Designing a nanobody against a Novosphingobium HPt domain

The target is an HPt domain-containing protein from Novosphingobium, and the sequence used may be just one domain of it. The site is a mostly helical surface where small and hydrophobic side chains lie beside charged ones.

Target sequence: MSWSTVSDLEDKLAPLRQRFLERLRGNLPALLALREDLEDEIARMELIAAAHKIAGMAGTMGYPELGAAARMLEEGLVYRPGETTMSRADIDKLTDCIRALIGKD

Starting nanobody: QVQLQESGGGLVQAGGSLRLSCAGSGRFTSSLVVAWFRQAPGKEREFVSSINLRSGTTVYRDSVKGRFTIARDNAANAVYLQMNSLKPEDTAVYYCAAYNLLTGDTYWGQGTQVTVSS

Here is the predicted structure of the unmutated complex.
Amino acid sequence: MSWSTVSDLEDKLAPLRQRFLERLRGNLPALLALREDLEDEIARMELIAAAHKIAGMAGTMGYPELGAAARMLEEGLVYRPGETTMSRADIDKLTDCIRALIGKD
Amino acid sequence: QVQLQESGGGLVQAGGSLRLSCAGSGRFTSSLVVAWFRQAPGKEREFVSSINLRSGTTVYRDSVKGRFTIARDNAANAVYLQMNSLKPEDTAVYYCAAYNLLTGDTYWGQGTQVTVSS
Repeated sequence: MSWSTVSDLEDKLAPLRQRFLERLRGNLPALLALREDLEDEIARMELIAAAHKIAGMAGTMGYPELGAAARMLEEGLVYRPGETTMSRADIDKLTDCIRALIGKD
Repeated sequence: QVQLQESGGGLVQAGGSLRLSCAGSGRFTSSLVVAWFRQAPGKEREFVSSINLRSGTTVYRDSVKGRFTIARDNAANAVYLQMNSLKPEDTAVYYCAAYNLLTGDTYWGQGTQVTVSS
């Protein structure tokens, strides 16, 4: 057996989780800025990339609600790019999840 | 790699104006969002305004809307924040940040002090 106990695994994940939350805190204003720019194809591509990264990491970090919100945003932007009202709502849900994890900002 | 430097802060009376500049040591890319934040003594850092350098789309905190204007410098390597009708509650250290949303990188400046006296 090459892996440690559950306690050892948590010790390794805690610093990664903290860095993830700090990155979310730092990027929150950019997500809000791009929310106002959804008719721009490049802004949508940037949001897709950000949502994809959050969705890919959130499960590992133990944040399934955050991951679900990020996947919903990504899917809307990819498959329904003209539905900007729905995408704004998806961004609002994602940013609400982020605020809940990092405190009010 | 971008390093940011704010300038243009100072002391001004209420009702006055200041113009802050955020200059980059490297070229800003069109994929960057540049934002201004401020932090008053004893308070958390708060968002003020942002601009998407590709589209020109701007966002403002409600309390500064109509008084502050963010814009890209025509030289393309600076962003400014025009602050009009200043109030004592605008007193803070102002920071600029640049975000490359494709890479996930964030860059911060060192801050410039704005003091608005009543």

Numbering runs sequentially along each chain and follows no antibody scheme. At the start, the nanobody's CDR2 loop faces target Asp37 and Asp40, its CDR3 reaches from target Gly26 to Lys53, and framework phenylalanines rest on target Pro29. All structures and binding effects here come from calculation, with none measured in an experiment. Each round makes replacements in the nanobody and is judged against the running best.

Round 1. Thr57 in CDR2 lies against target Asp37 and hydrogen-bonds to it. What does p.Thr57Ile do? Prediction: The replacement is expected to hurt, and the starting design remains the running best. The model cannot place the variant reliably on the target. Isoleucine keeps threonine's branched shape but lacks its hydroxyl, so the aspartate probably loses a polar partner.

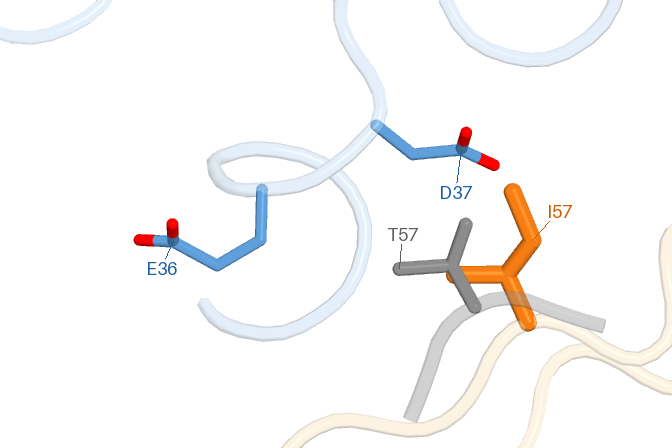
Close-up of p.Thr57Ile with target Glu36 and Asp37, showing the old side chain in gray, the new one in orange and target residues in blue. These views use one predicted model apiece and draw its polar contacts as dashes; the discussion ignores those that don't recur across predictions.

Round 2. Arg54 in CDR2 forms a salt bridge with target Asp40 and packs against Ile42. How does p.Arg54Lys compare? Prediction: Lysine comes out behind and is not kept. No dependable binding arrangement emerges. Since the positive charge is preserved, the position may need arginine's longer reach or its flat guanidinium group, which can donate hydrogen bonds in several directions.

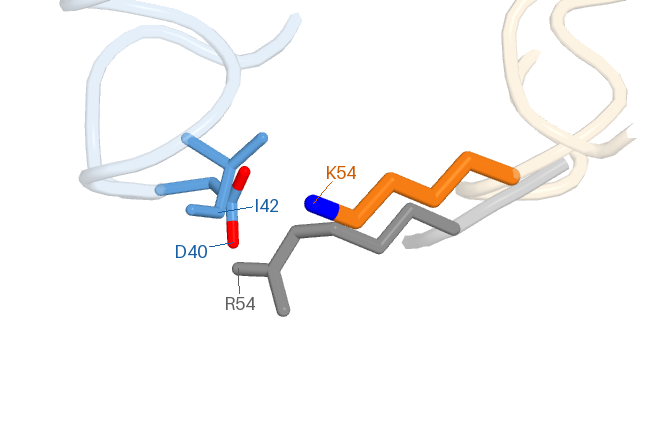
Close-up of p.Arg54Lys with target Asp40 and Ile42.

Round 3. Asn52 in CDR2 hydrogen-bonds to target Asp37. What follows from p.Asn52Arg? Prediction: Arginine is expected to enhance affinity, and this variant becomes the running best. Arg52 forms salt bridges with target Asp37, Asp40 and Glu46 and packs against Leu34 and Ala43. The nanobody shifts: its Arg54 trades target Asp40 for Glu46, its Ala35 meets Pro29, and its Tyr99 loses a hydrogen bond to the Gly26 backbone. A long cation plausibly serves this acidic cluster better than a short, neutral amide.

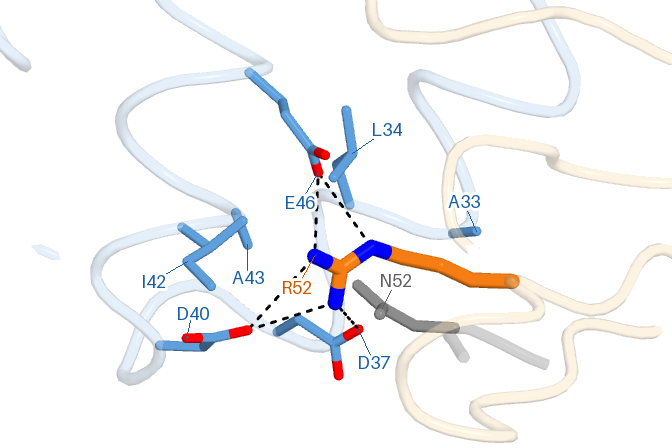
Close-up of p.Asn52Arg with target Leu34, Asp37, Asp40, Ala43, Glu46 and their neighbors.

Round 4. Arg52 now sits among target Asp37, Asp40 and Glu46. What is the effect of p.Arg52Tyr? Prediction: The calculation strongly disfavors tyrosine, so arginine stays. The variant's position on the target is uncertain. Tyrosine offers bulk and a hydroxyl, but presumably neither makes up for the lost positive charge.

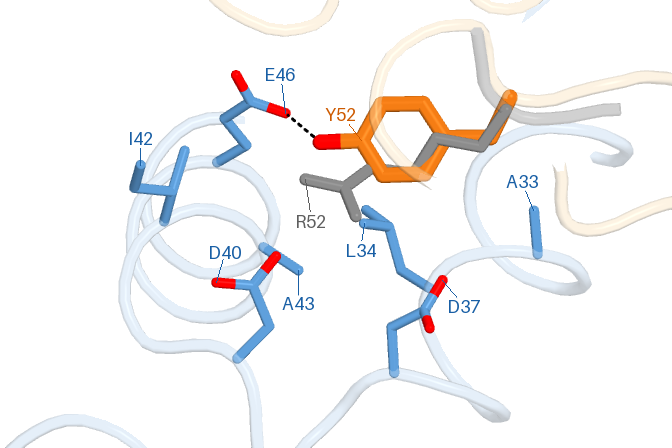
Close-up of p.Arg52Tyr with target residues including Asp37, Asp40 and Glu46.

Round 5. In the running best, Arg54 pairs with target Glu46 and leans on Ile42. How does p.Arg54Trp fare? Prediction: It falls far behind and is dropped. The calculation yields no trustworthy complex. An indole ring could in principle cover an isoleucine, but it cannot form a salt bridge. Together with the lysine result, this suggests that both arginine's charge and its shape matter.

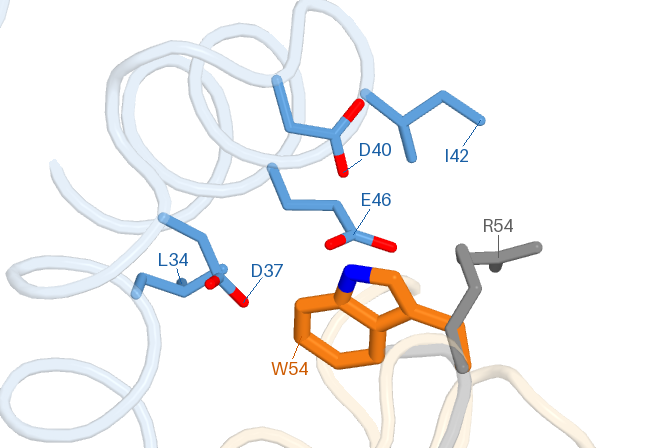
Close-up of p.Arg54Trp laid onto the earlier design's pose, with target residues including Ile42 and Glu46.

Round 6. Besides its salt bridges, Arg52 packs against target Leu34 and Ala43. What happens with p.Arg52Val? Prediction: Valine is expected to reduce affinity sharply, leaving the running best unchanged. No reliable placement is found. Short and nonpolar, valine probably neither spans this patch nor offers anything to its carboxylates.

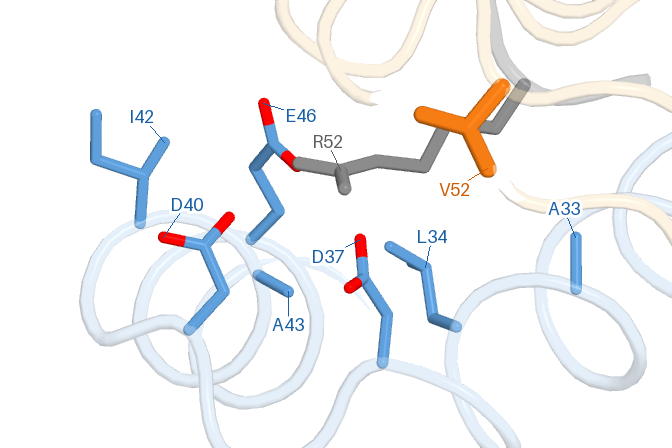
Close-up of p.Arg52Val with target residues including Leu34, Asp37, Ala43 and Glu46.

Round 7. Thr58 in CDR2 has no lasting contact with the target, while Leu101 in CDR3 touches target Leu34 and Glu46. What does p.Thr58Ile/p.Leu101Phe do? Prediction: The pair is strongly favored by the calculation, and both replacements are carried forward. Ile58 likewise makes no lasting contact, whereas Phe101 keeps leucine's partners and adds target Ala30. Elsewhere, framework Glu44 gains a salt bridge with target Arg25, and the nanobody's Arg52 reaches target Ala33. The broad ring may cover the hydrophobic surface more fully, but neither replacement is tested alone, so the credit cannot be divided.

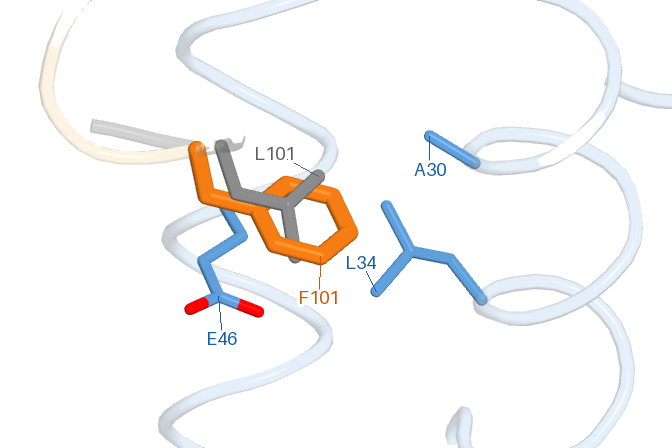
Close-up of p.Leu101Phe with target Ala30, Leu34 and Glu46.

Round 8. The nanobody's Val33, in CDR1, now rests on target Pro29 and Ala30. What comes of p.Val33Ile? Prediction: This replacement is expected to hurt badly, and valine is retained. The model no longer settles on a credible complex. Isoleucine is just one carbon larger, which suggests a snug fit against the helix with little room to spare.

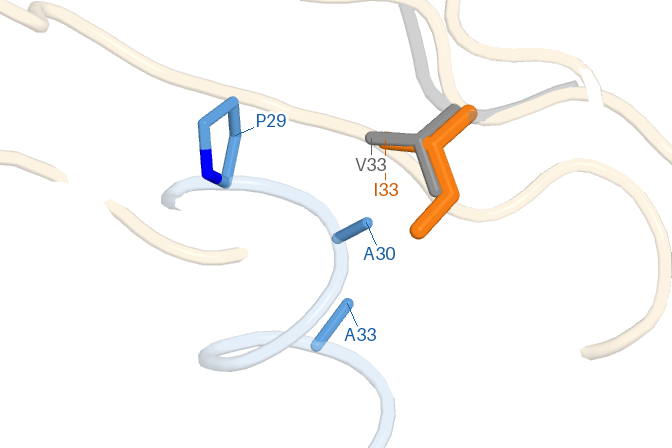
Close-up of p.Val33Ile with target Pro29, Ala30 and Ala33.

Round 9. Next door in CDR1, Val34 makes no consistent contact with the target. How does p.Val34Ile compare? Prediction: It comes out ahead and joins the running best. Ile34 has no consistent target contact either, so the contacts do not explain the gain. Better packing within the nanobody is one possibility.

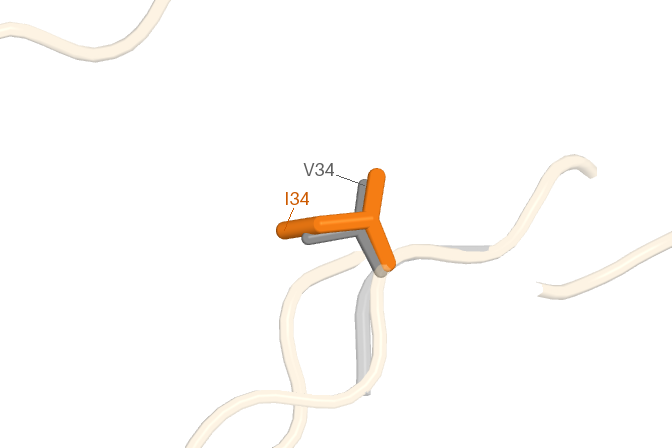
Close-up of p.Val34Ile, with no target residue near enough to be drawn.

Round 10. Thr103 in CDR3 hydrogen-bonds through its backbone to target Lys53. What is expected of p.Thr103Lys? Prediction: The calculation disfavors lysine, and threonine stays. Lys103 only grazes target Lys53, and the hydrogen bond is gone. Although that bond uses the backbone, a positive side chain near another lysine may push the loop away.

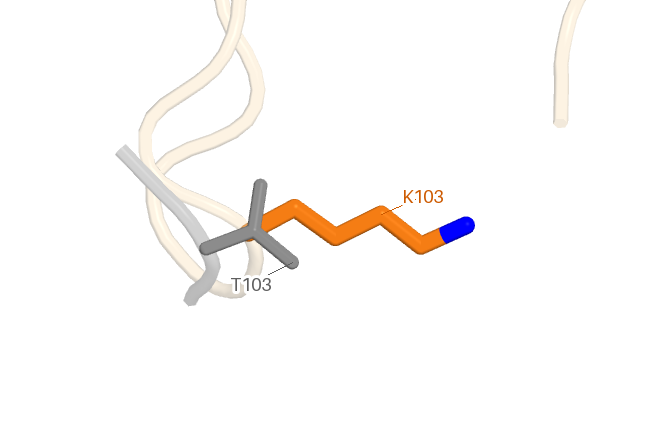
Close-up of p.Thr103Lys, with no target residue near enough to be drawn.

Round 11. Asp105 in CDR3 forms a salt bridge with target Arg23. What does p.Asp105Glu do? Prediction: Expected affinity is about the same, and the running best keeps aspartate. Glu105 makes the same salt bridge. The flexible target arginine can apparently accommodate either length of acid.

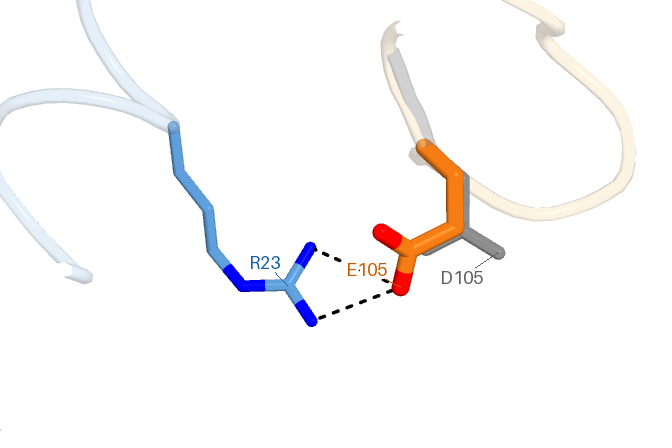
Close-up of p.Asp105Glu with target Arg23.

Round 12. Arg54 still contacts target Ile42 and Glu46, but the nanobody now carries Ile34, Ile58 and Phe101. How does p.Arg54Trp fare in this setting? Prediction: It is strongly disfavored, as in round 5, and is discarded. Again the complex is poorly defined. The changes elsewhere do not seem to relieve the need for arginine beside the target's acids.

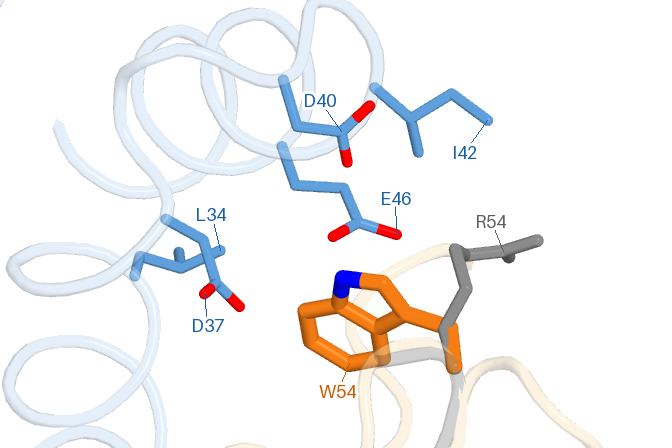
Close-up of p.Arg54Trp laid onto the earlier design's pose, with target Leu34, Asp37, Asp40, Ile42 and Glu46.

Round 13. In CDR3, Tyr99 packs against target Asn27 and Ala30, and Thr106 against Gly26. What follows from p.Tyr99Gly/p.Thr106Glu? Prediction: A large drop in affinity is expected, and neither replacement is kept. Gly99 holds no lasting contact, and Glu106 merely brushes target Arg23. The nanobody shifts, gaining some contacts but lifting its Val33 and Ala35 off target Pro29. Removing the ring may leave a gap and loosen the loop, though the glutamate could share the blame.

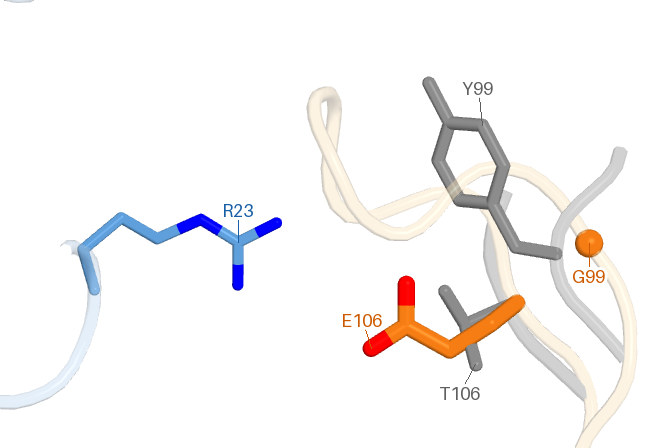
Close-up of p.Tyr99Gly/p.Thr106Glu with target Arg23, the old binder laid onto the new pose.

Round 14. With Tyr99 resting on target Asn27 and Ala30, what is the effect of p.Tyr99Trp alone? Prediction: Tryptophan comes out far behind, so tyrosine remains. Trp99 touches target Gly26 and Asn27 but not Ala30, and the nanobody's Val33 loses target Pro29. The larger ring probably disturbs the close fit along this helix. Both rounds at this position are consistent with a space suited to tyrosine's size.

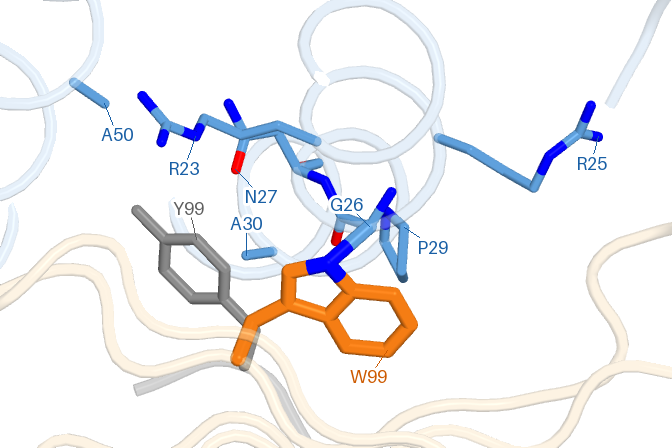
Close-up of p.Tyr99Trp with target Gly26, Asn27, Pro29, Ala30 and their neighbors.

Round 15. Arg52 bridges to target Asp37, Asp40 and Glu46 and packs against Ala33, Leu34 and Ala43. What happens when p.Arg52Asn restores the starting residue? Prediction: The reversal is expected to hurt greatly and is not adopted. The variant cannot be positioned with confidence. Like tyrosine and valine, asparagine is uncharged, which supports the inference that this site calls for a long cation even after the later gains.

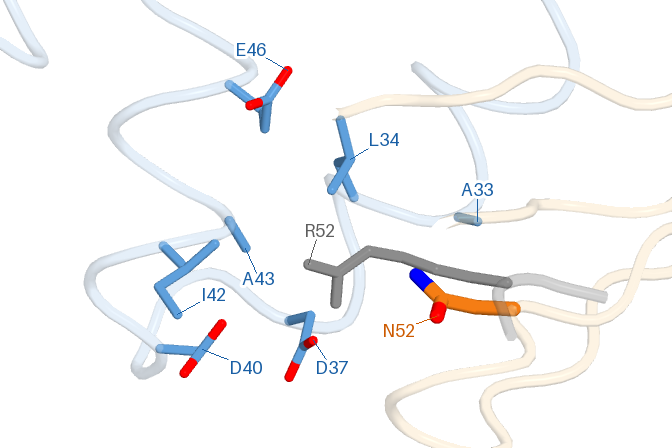
Close-up of p.Arg52Asn with target residues including Asp37, Asp40 and Glu46.

Round 16. Thr57 touches target Ala33, Glu36 and Asp37 and hydrogen-bonds to Asp37. How does p.Thr57Phe compare? Prediction: The calculation weighs heavily against phenylalanine, and the running best stands. Phe57 still touches target Ala33 and Glu36 but loses Asp37. The nanobody's Arg52 also lets go of target Asp40 and Ala43, and its Phe47 leaves Leu32. As with isoleucine, the missing hydroxyl is a likely cause, and here added bulk may also displace neighbors.

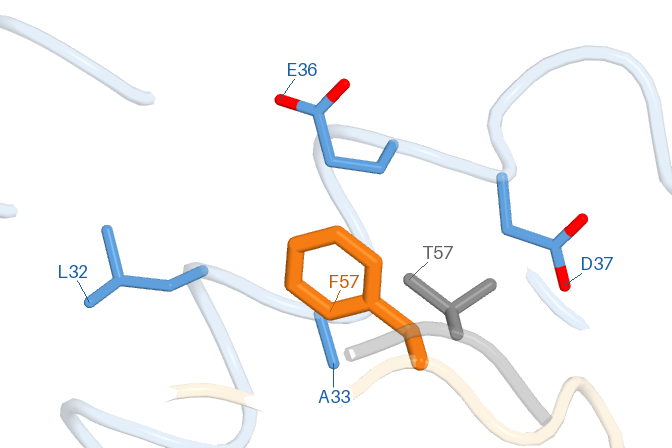
Close-up of p.Thr57Phe with target Leu32, Ala33, Glu36 and Asp37.

The best design overall carries p.Val34Ile/p.Asn52Arg/p.Thr58Ile/p.Leu101Phe. It comes out far ahead of the starting nanobody in the prediction, and its interface is modelled with confidence.

Final nanobody: QVQLQESGGGLVQAGGSLRLSCAGSGRFTSSLVIAWFRQAPGKEREFVSSIRLRSGTIVYRDSVKGRFTIARDNAANAVYLQMNSLKPEDTAVYYCAAYNFLTGDTYWGQGTQVTVSS

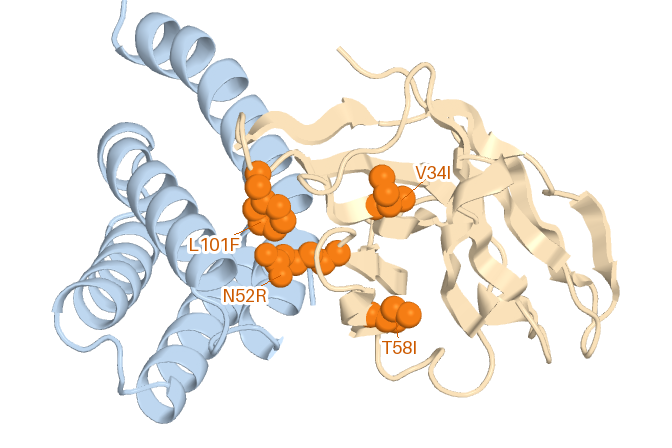
The whole final complex, with the target in pale blue, the binder in pale orange and the side chains that differ from the start as orange spheres.

What does this target want from a binder? The predictions favor arginines at nanobody positions 52 and 54, facing the acidic cluster of target Asp37, Asp40 and Glu46, with a small hydroxyl-bearing residue at 57 to hydrogen-bond to Asp37. Along the target helix from Asn27 to Leu34, they favor closely fitted packing from Val33 and Tyr99. Phe101 adds to that packing, although its predicted benefit is known only together with Ile58. Nanobody Ile34 is favored without lasting target contact.

Toward the target's basic residues, either acid serves at position 105 opposite Arg23, and Thr103 preserves the backbone bond to Lys53. Framework Phe37, Glu44, Arg45, Phe47 and Trp108 complete the modelled interface around target Arg25 and Pro29, but are never varied. The predictions argue against uncharged residues at 52, lysine or tryptophan at 54, hydrophobic replacements at 57, extra bulk at 33 or 99, glycine at 99 combined with glutamate at 106, and a positive charge at 103.